The target is a DUF6314 domain-containing protein from Alphaproteobacteria, possibly just one domain of it. Its binding site lies mainly along strands, with some loop residues, and mixes hydrophobic and charged side chains.

Target sequence: MRLAEFEGRWRIDREIDDHLTGQKGRFEGAALFAPVADGLLYSENGVLSLGGQEMRAERRYLWRESGQGAQLLFADGRPFHFVDLTIPQPEASHDCPPDWYEVAYDFTAWPNWHATWHVTGPRKDYTMVSAFSRAGPLPK

The binder is a nanobody with this starting sequence: QLQLVESGGGLVQAGGSLRLSCTASGSDQNLGWFRQGPGKEREFVAVILRIGGLIYYVDSVKGRFTISRDNAKNTLYLQMNSLKSEDTAVYYCAALPGPLRPPGYWGKGTRVTVSS

Here is the predicted structure of the unmutated complex.
């Protein structure tokens, strides 16, 4: 994969599962990877549904081109994690005792792809799965 | 132990702005702002998740309030613009175990009063 292949508009369907309580949340929305000087600015916007309540939700970070992949940065420019785009299913993890944070990407069904966060610890066990698909061709 | 200390509350006229701060000591967490108005239950205002910086707001403040986080200082902010009398409340900084869980840790709160 190359970072430029992400450019453009995407549909997002995200599922949040709390494995300790059995509660679920859903996010439905759109994302944009827009060109900037050294990468793509990722932005998403949509509706988050938790416990029958709907809320507007958003997220923004930079995918900066970096060697064999992308360095993700928070909106304030601070490092987040690295994604090795030469690997079809790259992973990253974070030992944040007593908790463990990990992310896995799956690009094997490109242009459909997903990212999975799994957070575990003595009082935590939840998953956030974000499924991405191209905003399809629209009748014009 | 996680400690949360809010500041920045005060009296402001409707249409005005305030910026709340919360200094968190301890480990990185999902952080948010909650508020309790007079005679009301505590309600969600805004959350920013540790993972990926996902931000969500209660509908009544979207477009007027902005949550942000300085990870280096472990400080949470709430920029409140276009304040309305219904925004009058004690505002609490909180830490959440996960996006679907109630907060596990609370600050002492900072009072915001919006005069009309």
């Amino acid at each position: 994969m190359r970072l430029a292949e992400f450019e453009g508009r995407w549909r997002i369907d995200r599922e949040i599962d709390d494995h300790l309580t059995g509660q679920k949340g859903r996010f439905e929305g759109a994302a944009l990877f827009a060109p900037v000087a050294d990468g793509l600015l990722y932005s998403e916007n949509g509706v988050l549904s938790l416990g029958g309540q709907e809320m507007r939700a958003e997220r923004r970070y930079l995918w900066r081109e970096s060697g064999q992949g992308a360095q993700l940065l928070f909106a304030d420019g601070r490092p987040f994690h690295f994604v090795d785009l030469t690997i079809p299913q790259p992973e990253a993890s974070h030992d944040c005792p007593p908790d463990w944070y990990e992310v896995a990407y799956d690009f094997t069904a490109w242009p459909n792809w997903h990212a999975t966060w799994h957070v575990t610890g003595p009082r935590k066990d939840y998953t956030m799965v974000s499924a991405f698909s191209r905003a399809g061709p629209l009748p014009k | 132990q996680l400690q949360l200390v809010e500041s920045g509350g005060g009296l402001v006229q409707a249409g005005g702005s305030l910026r709340l701060s919360c200094t968190a000591s301890g480990s990185d967490q999902n952080l948010g702002w909650f508020r309790q108005g007079p005679g009301k239950e505590r309600e969600f205002v805004a959350v920013i998740l540790r993972i990926g910086g996902l931000i969500y707001y209660v509908d009544s403040v979207k477009g007027r309030f902005t949550i942000s986080r300085d990870n280096a200082k472990n400080t949470l902010y709430l920029q409140m613009n276009s304040l309305k009398s219904e925004d009058t409340a004690v505002y609490y900084c909180a830490a959440l175990p996960g996006p679907l869980r109630p907060p596990g840790y609370w600050g002492k709160g900072t009072r915001v009063t919006v005069s009309s």

All structures and outcomes here are computed from models of the interface, and none is measured. Numbering runs sequentially along each chain, without an antibody scheme. Residues belong to the binder unless marked as the target's.

Is I51W/I55N/P97L/L100Y a stronger binder than the starting design? I51 lies against target Y101 and W117, I55 pairs backbones with target E58, P97 rests on target K124, and L100 contacts target I16 and L50.

Prediction: No, far weaker. The mutant cannot be placed reliably on the target, so no contacts are available to explain the loss.

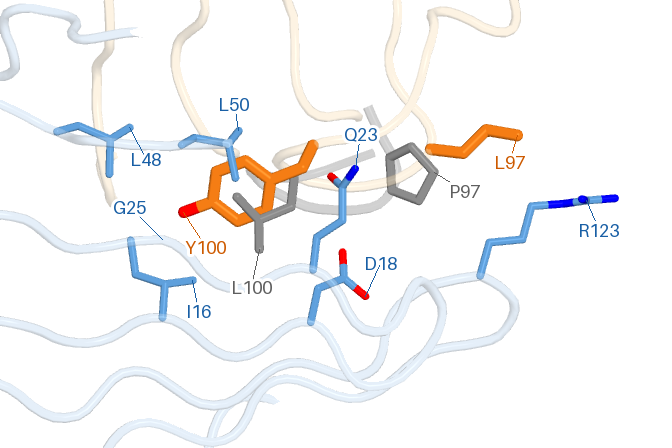
L100Y and P97L near target I16, L50 and R123, with old side chains gray, new ones orange and target residues blue. In every panel, a dashed line is a polar contact in that particular model; the description keeps to bonds found in a majority of the models.

Is I51P/G52D/G53Y/P97R tolerated without loss of affinity? I51 sits among target aromatics, both glycines graze target R59 and F74, and P97 meets target K124.

Prediction: No, much affinity is lost, and no dependable complex emerges. Adding proline while replacing two flexible glycines may distort the loop.

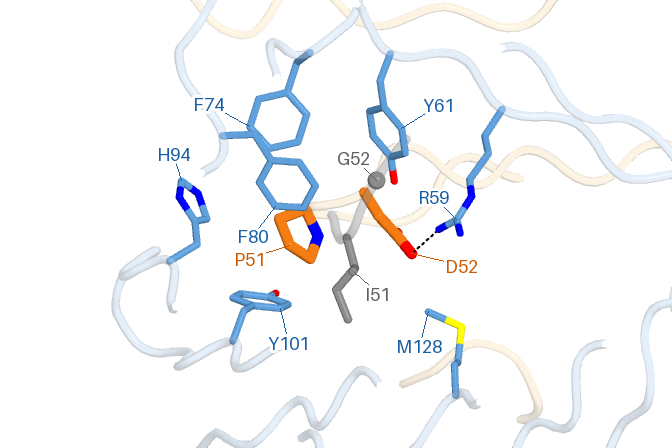
I51P and G52D near target R59, F74 and Y101.

Does R50W/I51V/P97S/P103V reduce the binder's hold on the target? R50 hydrogen-bonds to target H94, I51 and P97 lean on target Y101 and K124 respectively, and P103 has no lasting partner.

Prediction: Yes, the hold is reduced. W50 lies against target H94 and C96, V51 keeps aromatic neighbors, and S97 and V103 only skim the surface. The loss of hydrogen bonds, including one from R101 to target R123, may contribute.

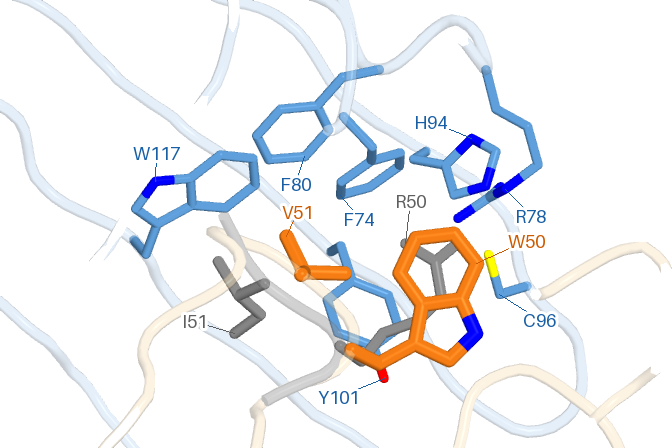
I51V and R50W near target H94, C96 and Y101.

What's the binding verdict on N30Y/L49W/R50D/L100G? N30 and L49 make marginal contact, R50 bonds to target H94, and L100 covers target I16 and L50.

Prediction: Unfavorable, with much weaker binding and no trustworthy placement. Removing the leucine side chain and reversing the charge at 50 are both plausible causes.

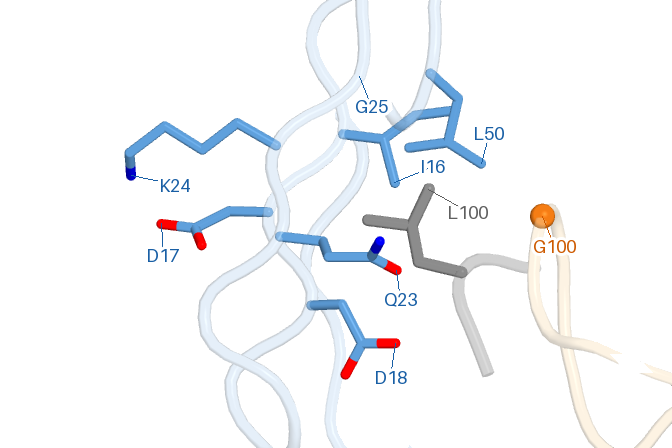
L100G near target I16, D18 and L50.

Is Q29Y/N30D a stronger binder than the starting design? Q29 hydrogen-bonds to target K124, while N30 brushes target Y126.

Prediction: Yes, far stronger. Y29 lies against target R123 and hydrogen-bonds to it, while D30 sits at the fringe of target K124. An aromatic ring and an acid plausibly suit this basic patch. Elsewhere, D28 reaches target P98, and I51 trades target V119 and Y126 for F74 and R78. Both substitutions are carried forward.

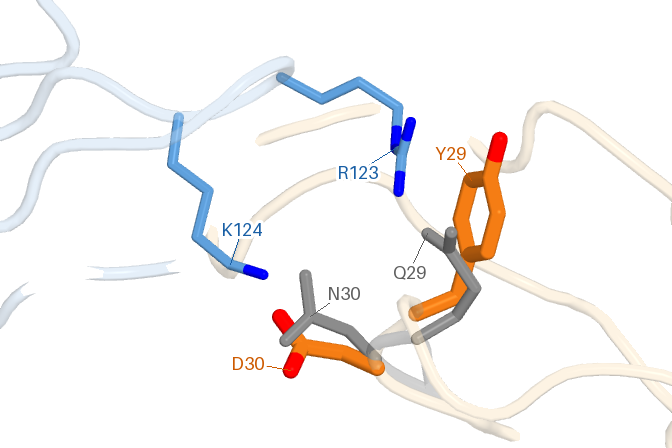
Q29Y and N30D near target R123 and K124, with the old binder overlaid on the new placement.

Is L49H/R50Y/Y56W/L100F tolerated without loss of affinity? L49 has no stable partner, R50 now forms a salt bridge with target D99, Y56 covers target L48, M55 and A57, and L100 meets target I16 and L50.

Prediction: No, affinity falls sharply, and the binding geometry is uncertain. Larger rings at 56 and 100 might crowd surfaces that are already filled.

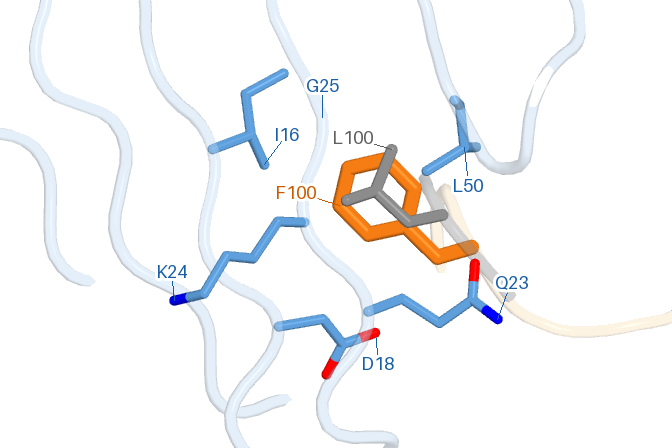
L100F near target I16, K24 and L50.

Does D28S/L54D/P97G/R101G loosen the binder's hold? D28, P97 and R101 engage target R123 by salt bridge, packing and hydrogen bond respectively, and L54 rests against target R59.

Prediction: Yes, greatly. The model finds no convincing arrangement, perhaps because several partners of target R123 are replaced together.

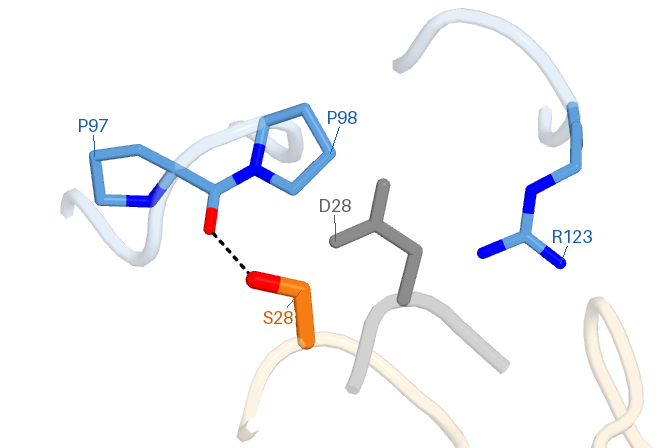
D28S near target P97, P98 and R123.

What's the binding verdict on D28I/L49D/P97S/R101T? D28, P97 and R101 converge on target R123, whereas L49 makes no consistent contact.

Prediction: Unfavorable, with far weaker binding. I28, S97 and T101 still touch target P98, R123 and T21 respectively, and D49 finds no partner. The salt bridge from 28 and hydrogen bond from 101 disappear, which may matter here despite a new bridge from D30 to target K124.

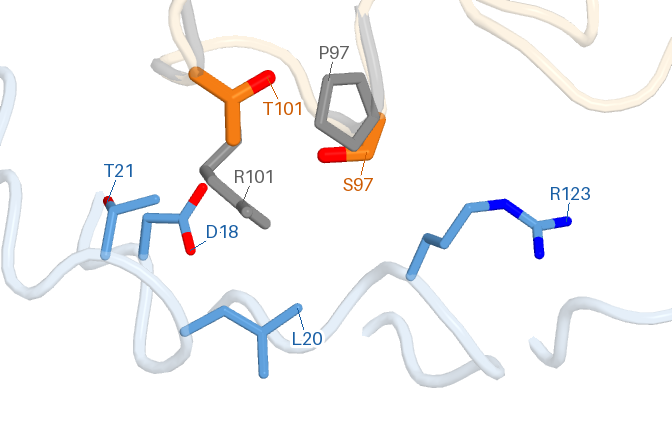
R101T and P97S near target T21 and R123.

Is D28W/L54M/P99I/L100H a stronger binder than the best design so far? D28 pairs with target R123, L54 meets target R59, P99 rests on target Y126, and L100 contacts target I16 and L50.

Prediction: No, weaker. W28 covers target P97 and P98, and M54 stays on target R59. I99 moves to target M55, while H100 touches target D18 and L50. Reduced packing against target I16 and Y126 is one possible cause.

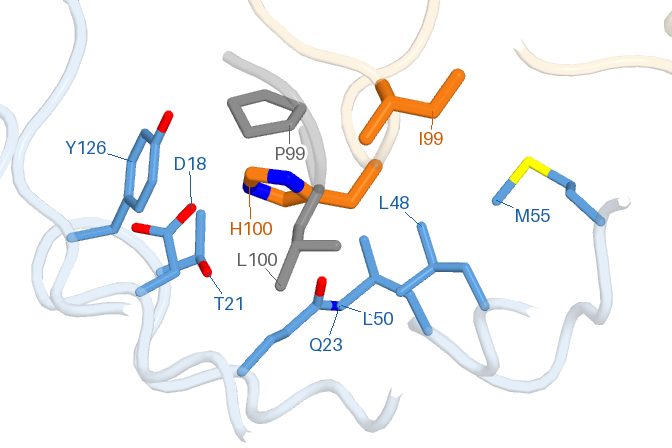
L100H and P99I near target D18, M55 and Y126.

Is Y29F/L54R/L100K/R101K tolerated without loss of affinity? Y29 and R101 hydrogen-bond to target R123, L54 lies along target R59, and L100 touches target I16, K24 and L50.

Prediction: No, the loss is large, with no reliable complex to inspect. Phenylalanine lacks tyrosine's hydroxyl, and new positive charges near target R59 and K24 could be repelled.

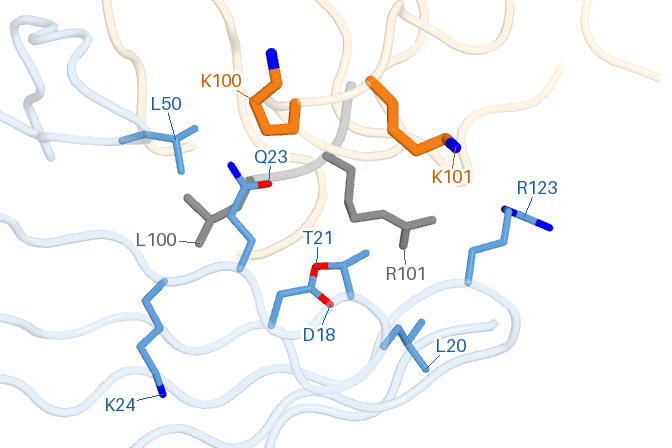
L100K and R101K near target K24, L50 and R123, with the mutant overlaid on the earlier design's placement.

Does L49E/I55T/P99F/R101T reduce the binder's hold? L49 is unengaged, I55 pairs backbones with target E58, P99 touches target Y126, and R101 reaches target T21 and R123.

Prediction: No, the hold becomes firmer. F99 spreads across target I16, L50, Y126 and M128, T55 keeps the backbone pairing, and E49 and T101 make little contact. D30 also gains a salt bridge to target K124. Fuller coverage of the hydrophobic patch is a likely reason, though F99 is not tested alone. All four substitutions are carried forward.

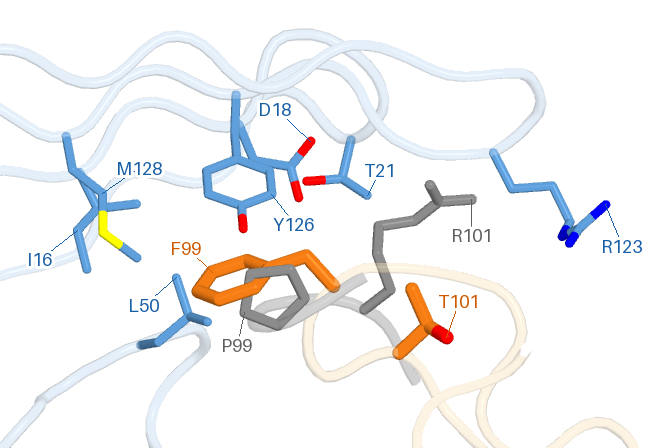
P99F and R101T near target I16, T21, Y126 and M128.

What's the binding verdict on Y29R/L54I/G98H/F99W? Y29 leans on target R123, L54 meets target R59, G98 skims target R123 and K124, and F99 occupies the hydrophobic patch.

Prediction: Unfavorable, with weaker binding. I54 keeps its partner, and H98 and W99 hydrogen-bond to target D18 and Y126 respectively. However, R29 puts positive charge beside target R123, and W99 no longer covers target I16, L50 and M128. Repulsion and poorer packing may outweigh the added bonds.

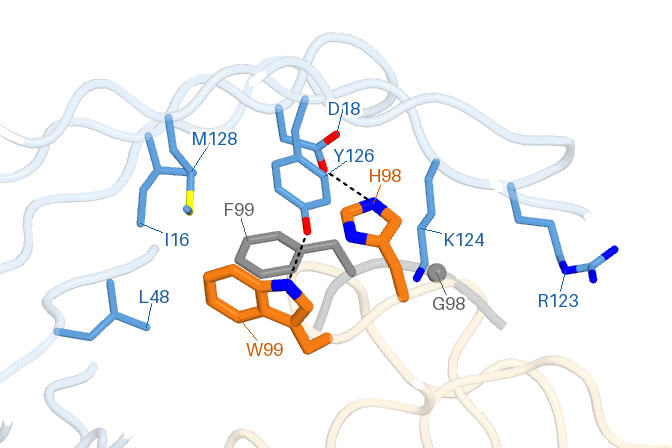
F99W and G98H near target D18, L48 and Y126.

Is D28Y/T55K/P97Q/F99T a stronger binder than the best design so far? D28 now only grazes target P98 and R123, the T55 and P97 backbones bond to target E58 and R123 respectively, and F99 fills the hydrophobic patch.

Prediction: No, weaker. Y28 engages target P98 and R123, and K55 preserves the pairing, but Q97 and T99 make only faint contact. Threonine is probably too small and polar to replace the ring.

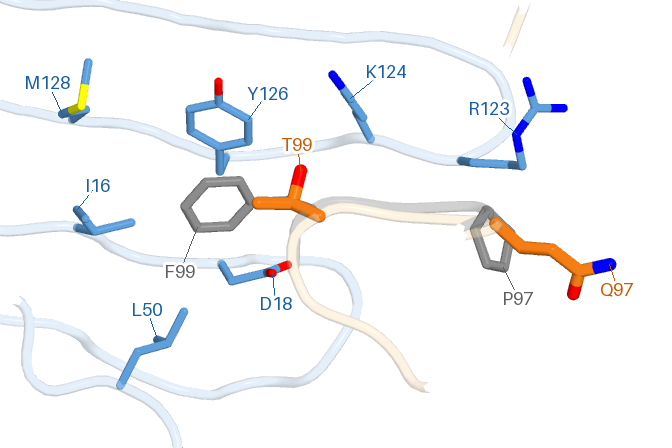
F99T and P97Q near target I16, R123 and Y126.

Is D28G/R50Y/L54S/P97S tolerated without loss of affinity? D28 makes light contact, R50 bonds to target C96, P97 and D99, L54 rests on target R59, and the binder's P97 backbone bonds to target R123.

Prediction: Yes, affinity is about unchanged. The G28 backbone bonds to target R123, Y50 lies against target P98, and S54 and Y56 hydrogen-bond to target R59. These gains may offset the lost bonds.

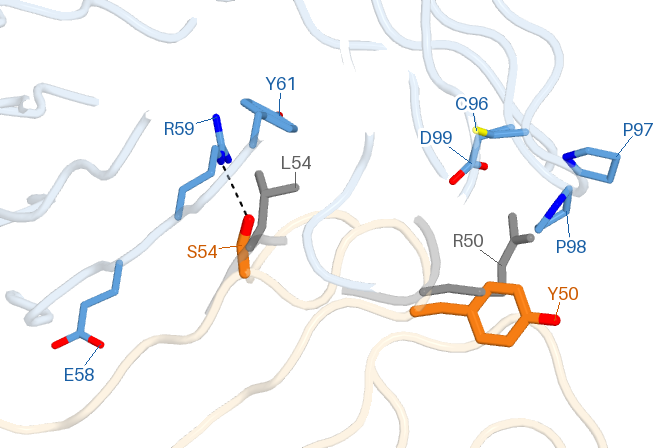
R50Y and L54S near target R59, P98 and D99.

Does I51V/P97S weaken the binder's hold? I51 nestles among target F74, F80, H94, C96 and Y101, and the P97 backbone bonds to target R123.

Prediction: Yes, the hold is reduced. S97 keeps that bond, but V51 loses target F80 and H94 and a backbone bond to target R78. G53 also loses its pairing with target R60. The shorter valine may fill the pocket less well.

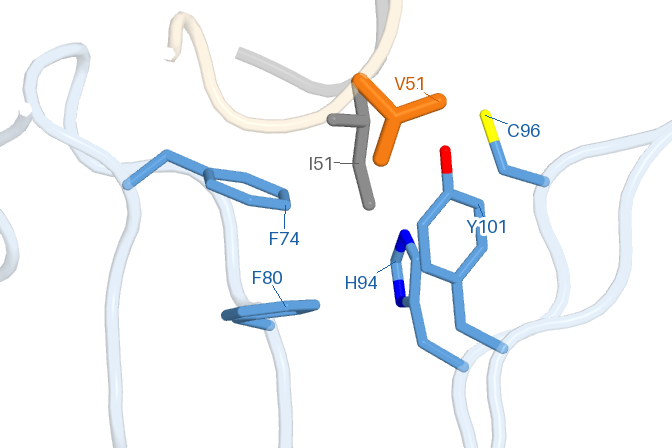
I51V near target F74, F80, H94 and Y101.

What's the binding verdict on I51V/L54A/P97S/L100I? I51 and P97 start with those same contacts, L54 lies against target R59, and L100 touches target L50 and M55.

Prediction: Favorable, with stronger binding. V51 contacts target F74, C96 and Y101, S97 makes scant contact, and A54 and I100 keep their predecessors' partners. Since I51V/P97S alone is predicted weaker, the gain points to L54A/L100I, individually or together. The small alanine may make room for a new salt bridge from E49 to target R59, and D28 also regains its bridge to target R123. All four substitutions are carried forward.

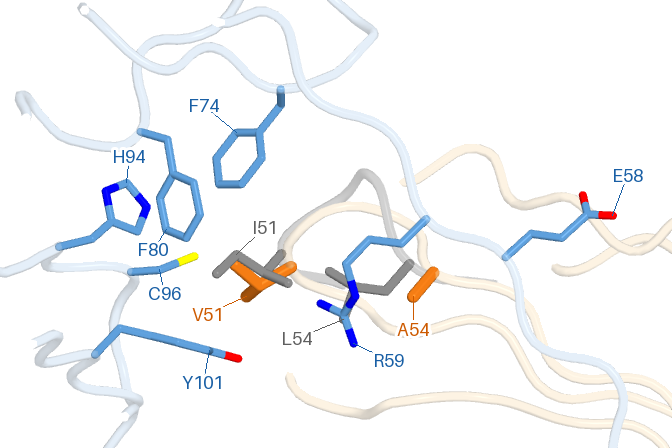
I51V and L54A near target R59, F74 and Y101.

Is D28N/R50A/T55K/F99Y a stronger binder than the best design so far? D28 and R50 form salt bridges with target R123 and D99 respectively, T55 pairs with target E58, and F99 covers the hydrophobic patch.

Prediction: No, about equivalent, so the substitutions are not kept. Both bridges go, but N28 hydrogen-bonds to target P97 and R123, K55 retains the pairing, and Y99 covers most of the patch. A50 hardly reaches the target, suggesting that arginine is dispensable in this combination.

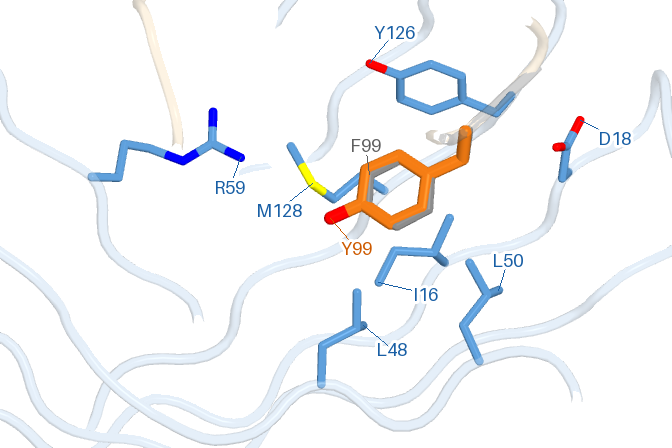
F99Y near target I16, L48, L50 and Y126.

Is D28H/R50P tolerated without loss of affinity? D28 contacts target P98 and R123, while R50 bonds to target C96 and D99.

Prediction: No, affinity is lost. H28 still touches both partners, P50 only brushes target R78, and F99 loses target L50. Both salt bridges vanish, but the previous mutant tolerates that, so proline's backbone constraint or a lack of compensating contacts is a likelier cause.

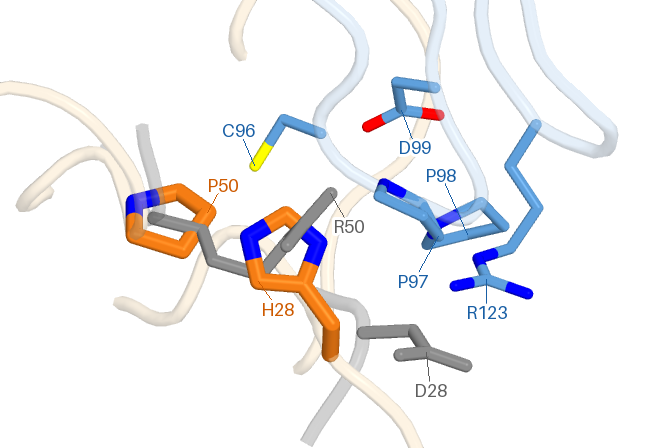
D28H and R50P near target P98, D99 and R123.

The best design overall carries Q29Y/N30D/L49E/I51V/L54A/I55T/P97S/P99F/L100I/R101T and is predicted to bind far more strongly than the start.

Final sequence: QLQLVESGGGLVQAGGSLRLSCTASGSDYDLGWFRQGPGKEREFVAVIERVGGATYYVDSVKGRFTISRDNAKNTLYLQMNSLKSEDTAVYYCAALSGFITPPGYWGKGTRVTVSS

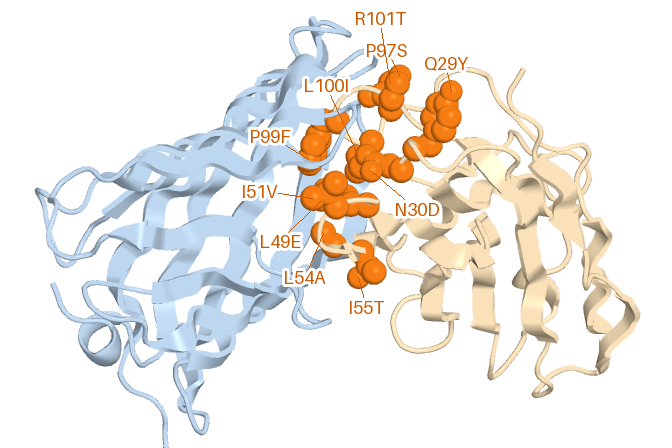
The whole final complex, with the target pale blue, the binder pale orange and side chains that differ from the start as orange spheres.

The predictions favor a binder with phenylalanine, or perhaps tyrosine, at 99 over target I16, L48, L50 and Y126, beside leucine or isoleucine at 100. They favor tyrosine at 29 flanked by acids against target R123 and K124, and E49 with a small residue at 54 near target R59. An aliphatic side chain at 51 occupies the pocket at target F74 and Y101, and Y56 covers target L48 and M55. Positions 55 and 57 pair with a target strand through their backbones, leaving some side-chain freedom at 55.

Because substitutions come in groups, the cautions are inferences. The predictions disfavor positive charge at 29 or 54, proline at 50 or 51, threonine, isoleucine or tryptophan at 99, and glycine, lysine or an aromatic ring at 100.